The target was a bacterial YbaK/aminoacyl-tRNA synthetase-associated domain-containing protein, and the starting design was a minibinder of 92 residues. None of these binders was made or tested; every structure and binding effect was computed.

Target sequence: MILERIRELLTTHELPFCELHHPPTRTSRDSARERGEPLEIGGKALLIKVDDRFALFVLSAARRLDSKALRRSVGARKSRFATPEELAALTGGLVPGSVPPFGEPILPFPLIADASVLANARIAFNAGSLTDSIVLATADWAKVARPRVLEFTTTP

Starting design: MEDEEERRFFLYAFDLMYEFRKVKGPSSKEFKEVRKKILKEVRKIRKKLSDDYEIRVSFKKTKKREEKLRIRVRNKRTGTERTFYGFLRRAR

Structure prediction before any mutation:
Amino acid sequence: MILERIRELLTTHELPFCELHHPPTRTSRDSARERGEPLEIGGKALLIKVDDRFALFVLSAARRLDSKALRRSVGARKSRFATPEELAALTGGLVPGSVPPFGEPILPFPLIADASVLANARIAFNAGSLTDSIVLATADWAKVARPRVLEFTTTP
Amino acid sequence: MEDEEERRFFLYAFDLMYEFRKVKGPSSKEFKEVRKKILKEVRKIRKKLSDDYEIRVSFKKTKKREEKLRIRVRNKRTGTERTFYGFLRRAR
Repeated sequence: MILERIRELLTTHELPFCELHHPPTRTSRDSARERGEPLEIGGKALLIKVDDRFALFVLSAARRLDSKALRRSVGARKSRFATPEELAALTGGLVPGSVPPFGEPILPFPLIADASVLANARIAFNAGSLTDSIVLATADWAKVARPRVLEFTTTP
Repeated sequence: MEDEEERRFFLYAFDLMYEFRKVKGPSSKEFKEVRKKILKEVRKIRKKLSDDYEIRVSFKKTKKREEKLRIRVRNKRTGTERTFYGFLRRAR
């Protein structure tokens, strides 16, 4: 189970975190409300196909994806979201909104984070389900998740 | 949505995990002071939060001078549960 794998990873590295069990959340606003956290520290992990391959892109929930900037930043000609069916097939059953901001070895994808994520002192995310969240210091998350940091968002 | 006072507690509980992380060894004076601070702050928060909340604090020793701090906060009305995980860092 992805939640247990993330908990083990954080515990092994002795990194403090908060784990929440809550009613299902389907939007970033619902997640922020249930967590009792500001919207901006929500880390949205999106599975995006860039040319012929999939990668995880993480942005602050208070930002909007900029597709042109995304393609430019990774040198891609085309980009699109994974379909819900592709997401489930490639992740062993994750649904939209449940994807944690972790690539290898948690999920088999490169991990790319928008600079907006690193601007926040903490990051909050759904950890493999719509009912479970984790919050931890962004610096600690970056230490273990090791994202490539780029700029691919704009303000709403 | 939780009110501003509850949000401040949850932020503060998170910060306490990092205070615990700074303690050198289980028998240090600093550990005793941080432990007392954590327990004092939890008692303060219990008085401010409604009776809908259950709060448990535990310090769990491991075999090698390690202690794990857990603060479990459960809202009995909604069922939402928070567990704050803290870890004692070894002296360098």

The binder laid its third strand alongside a strand of the target. Binder Glu81, Thr83 and Tyr85 made backbone hydrogen bonds with target His21, Glu19 and Phe17, respectively. Along that strand, binder Arg82 lay against target Cys18 and Leu20 and hydrogen-bonded to the backbone of Glu34 and Arg35, while binder Phe87 rested on target Thr11 and the stretch from Glu14 to Phe17.

The binder's first helix supplied most of the remaining interface. Its Phe14 met target Arg122 and Leu136, and its Met17, Tyr18 and Arg21 gathered around target Pro16, the last two also reaching Asp140. From here, each variant was made from the working design, the best one so far, and compared with it.

## Variant 1: positions 2 and 81

In the binder, p.Glu2Ile + p.Glu81Ile was predicted to strengthen binding to the target. Glu2, in the binder's opening loop, had no lasting contact, whereas isoleucine settled against target Gly36. On the third strand, Ile81 kept the backbone bond to target His21, and its branched side chain is a type that generally suits strands.

Elsewhere, binder Arg7 and Tyr18 gained hydrogen bonds to the backbone of target Gly36 and Pro16, respectively, and binder Phe14 reached target Val135. Either swap could have been responsible, and both entered the working design.

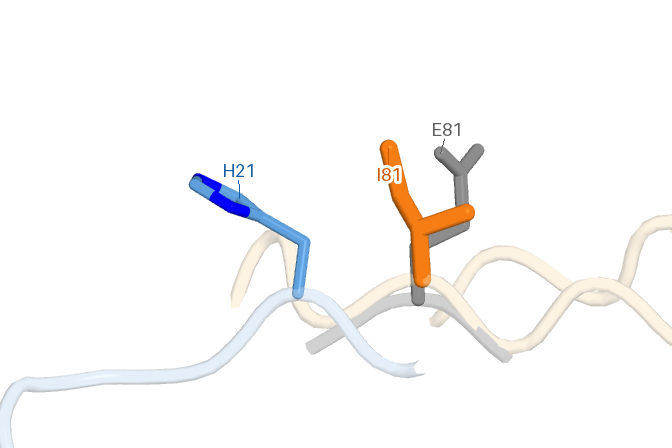
The p.Glu81Ile swap beside target His21, with the old side chain in gray, the new one in orange and the target in blue. Dashes in these pictures mark polar contacts in a single prediction; some don't hold up in repeat predictions, and the text doesn't count them.

## Variant 2: positions 1, 68 and 85

Predicted consequence of p.Met1Trp + p.Lys68Thr + p.Tyr85Trp: roughly preserved binding. Trp1 leaned on target Arg33 as methionine had, and Thr68, on the second strand, gave up only a glancing touch on target Thr11. Trp85 kept tyrosine's backbone bond to target Phe17 and its packing against target Arg7 and Phe17.

Small gains and losses nearby may have cancelled out. The larger rings offered no evident advantage, and the working design stood.

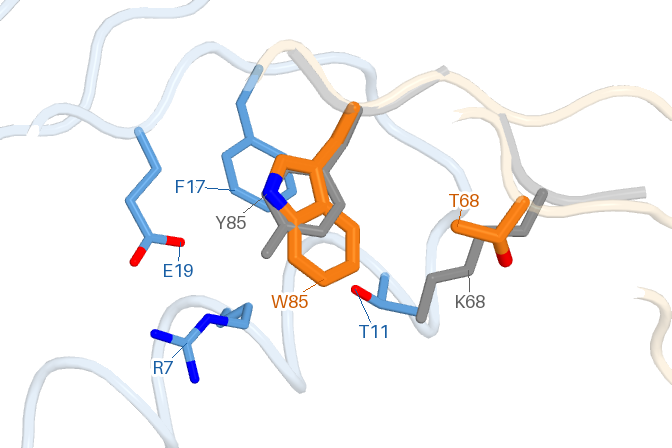
The p.Tyr85Trp and p.Lys68Thr swaps, with target Arg7, Thr11, Phe17 and Glu19.

## Variant 3: positions 1 and 82

The expected effect on affinity of p.Met1Ser + p.Arg82Ser was detrimental. Ser1 let go of target Arg33. Ser82 still touched target Leu20, but lost Cys18 and the hydrogen bond to the backbone of Arg35.

Arginine can lay its long stem across a surface and donate a hydrogen bond at the far end, and serine was probably too short to do the same. The two swaps could not be judged separately, and neither was kept.

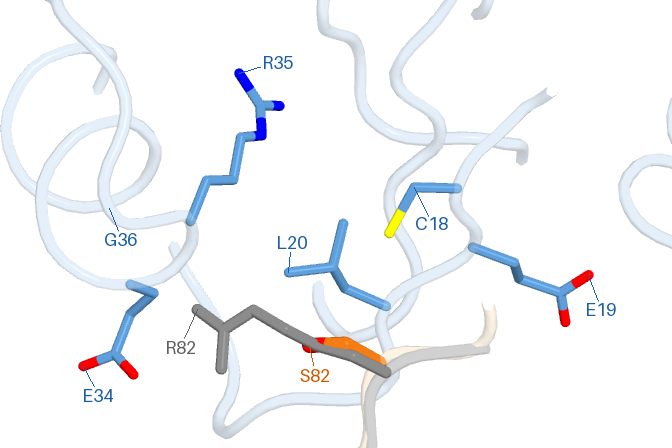
The p.Arg82Ser swap, with target Cys18 to Leu20 and Glu34 to Gly36.

## Variant 4: positions 7, 18 and 66

Together, p.Arg7Tyr + p.Tyr18Ala + p.Glu66Tyr were predicted to weaken binding greatly. On the first helix, Tyr7 spread across target Gly36, Glu37 and Pro38, but lacked arginine's hydrogen bond to Gly36. On the second strand, Tyr66 packed against target Glu14, where glutamate had put like charges close together.

Binder Tyr18 had packed on target Pro16 and Ala137, hydrogen-bonding to their backbones and to Asp140. Alanine merely grazed Pro16. That loss seemed the likeliest cause, though it was not isolated, and the variant was dropped.

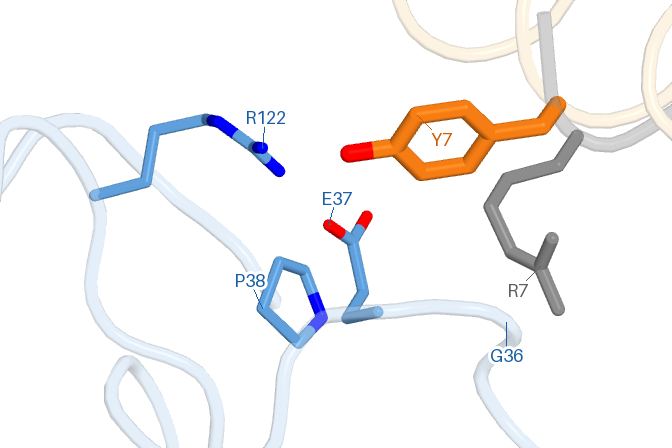
The p.Arg7Tyr swap, with target Gly36, Glu37, Pro38 and Arg122.

## Variant 5: positions 39, 82 and 83

Modelled consequence of p.Leu39Arg + p.Arg82Thr + p.Thr83Leu: much weakened binding. Position 39, on the binder's second helix, had no regular contact with the target before or after. Leu83 kept the backbone bond to target Glu19 and added side-chain packing there.

Thr82, like serine before it, held target Leu20 while losing Cys18 and Arg35. This plausibly hurt, although the new charge at 39 might also have unsettled the binder's fold. Nothing was carried forward.

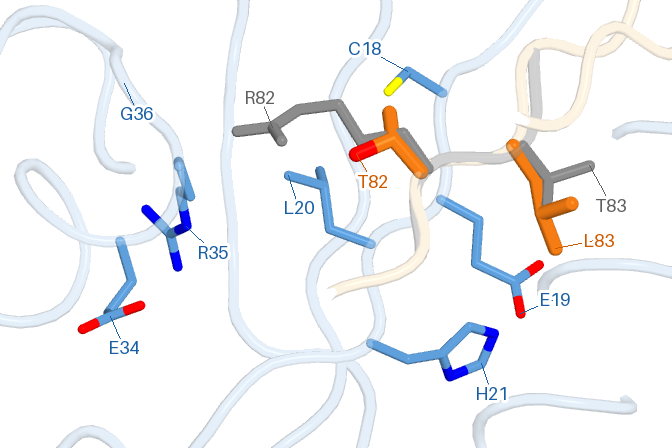
The p.Arg82Thr and p.Thr83Leu swaps, with target Cys18 to His21 and Glu34 to Gly36.

## Variant 6: positions 7, 66 and 83

For p.Arg7Lys + p.Glu66Val + p.Thr83Leu, the predicted effect on affinity was beneficial. Lys7 stayed against target Gly36, without arginine's hydrogen bond. Val66 replaced an acid near target Glu14 with uncharged packing, presumably easing repulsion. Leu83 again lay along target Glu19, whose carbon stem can accommodate a hydrophobic neighbour.

Notice that the same leucine appeared in the previous variant, with the opposite result: a group's outcome need not reflect each member. All three swaps joined the working design.

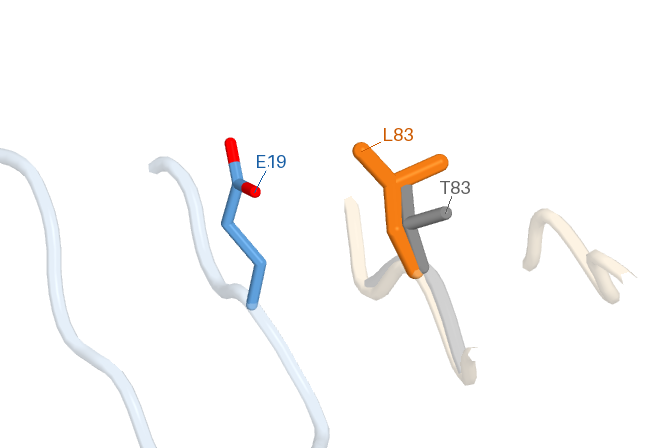
The p.Thr83Leu swap beside target Glu19.

## Variant 7: positions 21, 82 and 84

In the model, p.Arg21Ile + p.Arg82Asn + p.Phe84Met weakened binding sharply. Binder Ile21 lost arginine's contact with target Pro16, while Met84 took over phenylalanine's place on target Cys18. Asn82 stayed on target Leu20 but made no bond to Arg35.

Asparagine can donate hydrogen bonds, so reach may have been what it lacked. With several changes at once, that remained an inference, and the working design was retained.

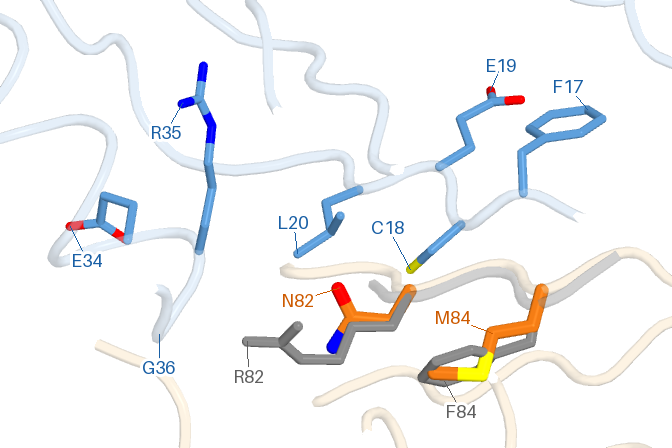
The p.Arg82Asn and p.Phe84Met swaps, with target Phe17 to Leu20 and Glu34 to Gly36.

## Variant 8: positions 7, 14 and 83

The computed consequence of p.Lys7Phe + p.Phe14Trp + p.Leu83His was far weaker binding. Phe7 only brushed target Gly36, and His83 kept the backbone bond to target Glu19 without leucine's packing.

On the first helix, Trp14 retained target Arg122, Val135 and Leu136 and added Phe17 and Cys18. Its bulk may have crowded the site, but the contacts did not clearly explain so large a drop. The swaps were set aside.

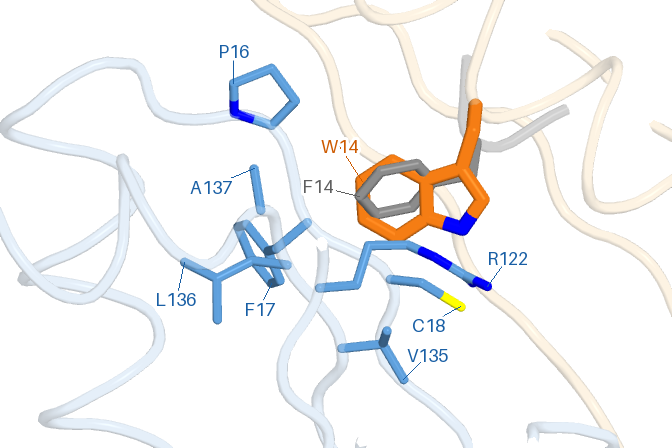
The p.Phe14Trp swap, with target Pro16 to Cys18, Arg122 and Val135 to Ala137.

## Variant 9: positions 1, 31 and 80

Expected effect on affinity of p.Met1Asp + p.Phe31Leu + p.Thr80Asn: beneficial. By now, binder Met1 had no persistent contact. Aspartate rested against target Arg33, where a negative charge should be welcome, though no salt bridge appeared.

Asn80, on the third strand, touched target His22 as threonine had, and position 31, on the second helix, stayed clear of the target. Asp1 made the only new contact, but the credit could not be divided. All three swaps went into the working design.

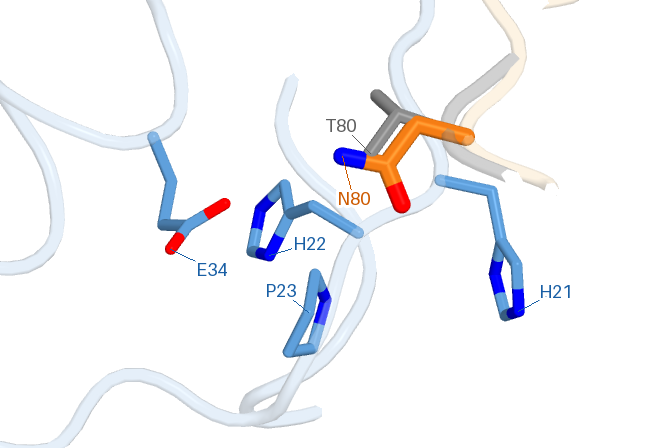
The p.Thr80Asn swap, with target His21, His22, Pro23 and Glu34.

## Variant 10: positions 5 and 12

The pair p.Glu5Lys + p.Tyr12Lys was predicted to leave binding about as it was. Both positions lay on the binder's first helix, and neither engaged the target before or after. Added positive charge there seemed to matter little, and the working design stayed the same.

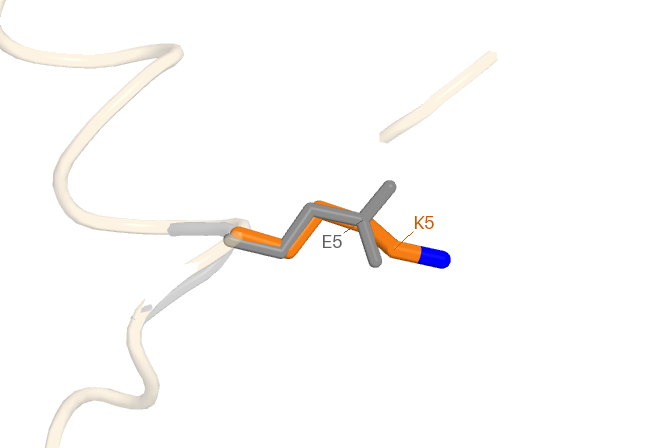
The p.Glu5Lys swap, with no target residue close enough to be drawn.

## Variant 11: positions 18, 48 and 82

Predicted consequence of p.Tyr18His + p.Lys48Glu + p.Arg82Thr: weakened binding. Binder His18 still covered target Pro16 but lost Ala137 and the hydrogen bond to Asp140, probably because it fell short of where tyrosine's hydroxyl had been.

Thr82 again forfeited the bond to target Arg35, and position 48, on the second helix, remained out of contact. Either interface loss could have contributed, and none of the swaps was kept.

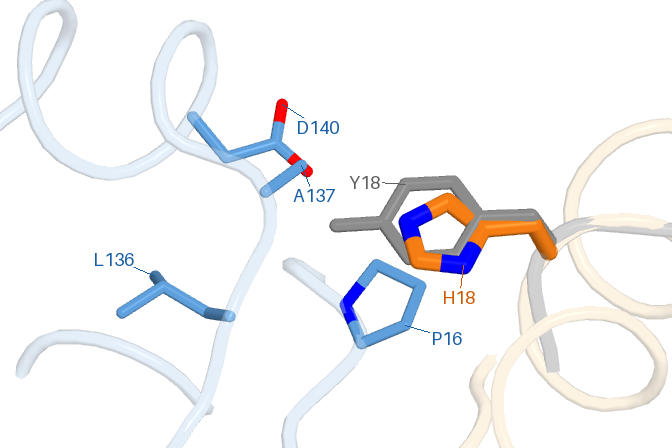
The p.Tyr18His swap, with target Pro16, Leu136, Ala137 and Asp140.

## Variant 12: positions 20, 80 and 82

The modelled effect on affinity of p.Phe20Tyr + p.Asn80Thr + p.Arg82Thr was strongly detrimental. Binder position 20, on the first helix, held no contact with either ring, and the restored Thr80 still met target His22. The evident loss was once more the bond from binder Arg82 to target Arg35. The contacts left the size of the decline unexplained, and the variant was discarded.

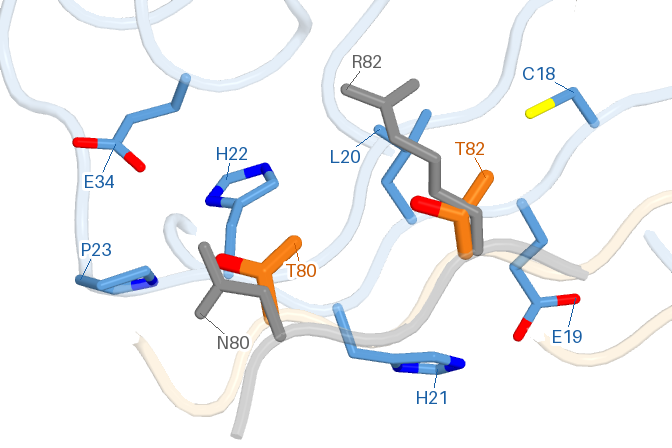
The p.Arg82Thr and p.Asn80Thr swaps, with target Cys18 to Pro23 and Glu34.

## Variant 13: positions 21, 83 and 89

In the binder, p.Arg21Asn + p.Leu83Phe + p.Arg89Ser was expected to leave binding essentially unchanged. Asn21 stayed on target Pro16 but gave up arginine's salt bridge to Asp140. Ser89, on the third strand, likewise gave up a salt bridge to target Glu14. Phe83 kept only the backbone bond to target Glu19, while binder Ile2 regained contact with target Gly36.

Exposed salt bridges compete with water and often contribute little, which may explain this tolerance. With no clear gain, the working design was unchanged.

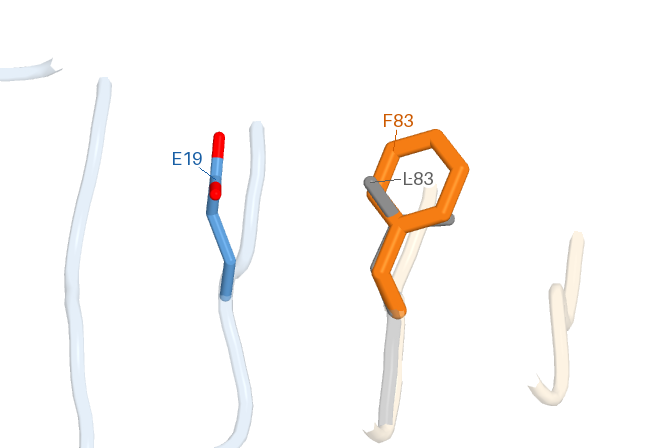
The p.Leu83Phe swap beside target Glu19.

## Variant 14: positions 5 and 82

Computed consequence of p.Glu5Lys + p.Arg82Thr: weakened binding. Lys5 again made no contact, and Thr82 kept target Leu20 without the bond to Arg35. Binder Phe14 also slipped from target Val135, and binder Tyr18 lost its hydrogen bond to target Ala137.

Because Lys5 had been tolerated in variant 10, on this same working design, the result was the clearest evidence that Arg82 mattered. The arginine stayed.

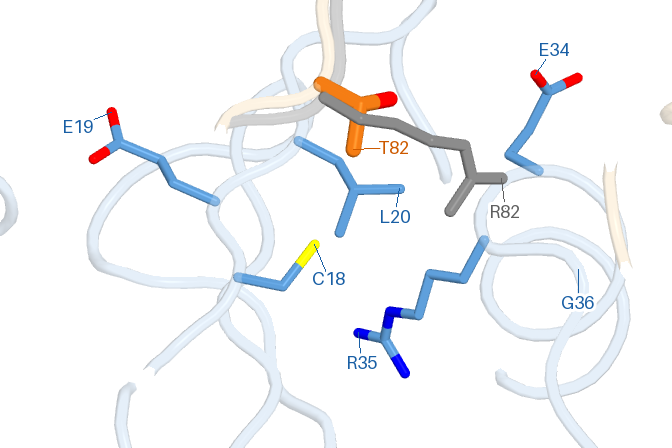
The p.Arg82Thr swap, with target Cys18 to Leu20 and Glu34 to Gly36.

## Variant 15: positions 1, 7 and 18

For p.Asp1Asn + p.Lys7Tyr + p.Tyr18Glu, the expected effect on affinity was severely detrimental. Asn1 left target Arg33. Tyr7 exchanged target Gly36 for Glu37, Pro38 and a hydrogen bond to Arg122, and binder Ile2 gained packing nearby.

Glu18 lost all of tyrosine's interactions and placed a negative charge beside target Asp140. That loss and the likely repulsion may have outweighed the new contacts, and the variant was not adopted.

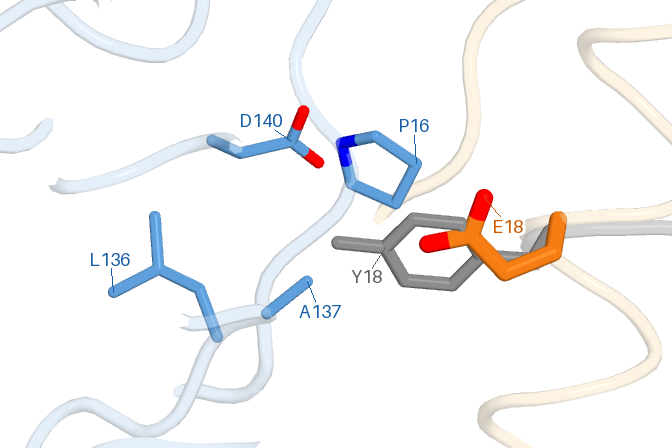
The p.Tyr18Glu swap, with target Pro16, Leu136, Ala137 and Asp140.

## The final design and its target

The best design overall was variant 9, which also carried the swaps from variants 1 and 6. It was predicted to bind far better than the starting design, and its interface was modelled with confidence.

Final design: DIDEEEKRFFLYAFDLMYEFRKVKGPSSKELKEVRKKILKEVRKIRKKLSDDYEIRVSFKKTKKRVEKLRIRVRNKRTGNIRLFYGFLRRAR

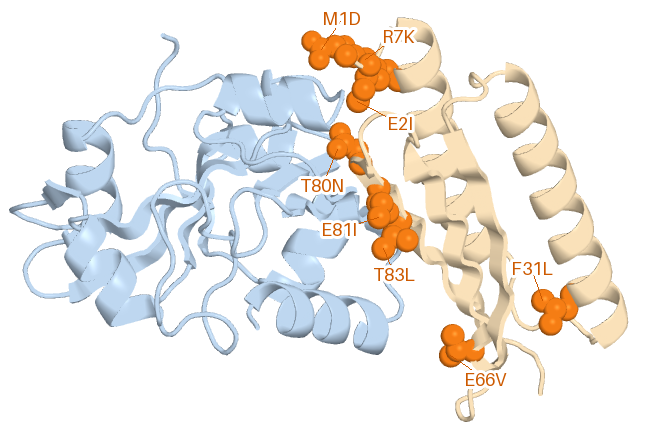
The whole final complex, with the target in pale blue, the binder in pale orange and the side chains that differ from the start as orange spheres.

So what did this target want? The predictions favored a binder strand paired with target Phe17 to His21 through the backbones of positions 81, 83 and 85. They favored arginine at 82, long enough to cross target Leu20 and reach the backbone of Arg35, and tyrosine at 18, covering target Pro16 and Ala137 while donating a hydrogen bond to Asp140. Binder Phe14, Phe84, Tyr85 and Phe87 supplied aromatic packing, though Phe87 was never varied.

Around that core, the favored combinations placed an uncharged residue at 66 beside target Glu14, an acid at 1 near target Arg33, lysine at 7, leucine at 83 and isoleucine at 2 and 81, none of them tried alone. The salt bridges from 21 and 89 appeared dispensable.

Above all, the predictions argued against shortening Arg82 or replacing Tyr18, particularly with an acid facing target Asp140. Aromatic rings at 7 and tryptophan at 14 also warranted caution: although always accompanied by other swaps, they appeared only in variants predicted to bind much more weakly.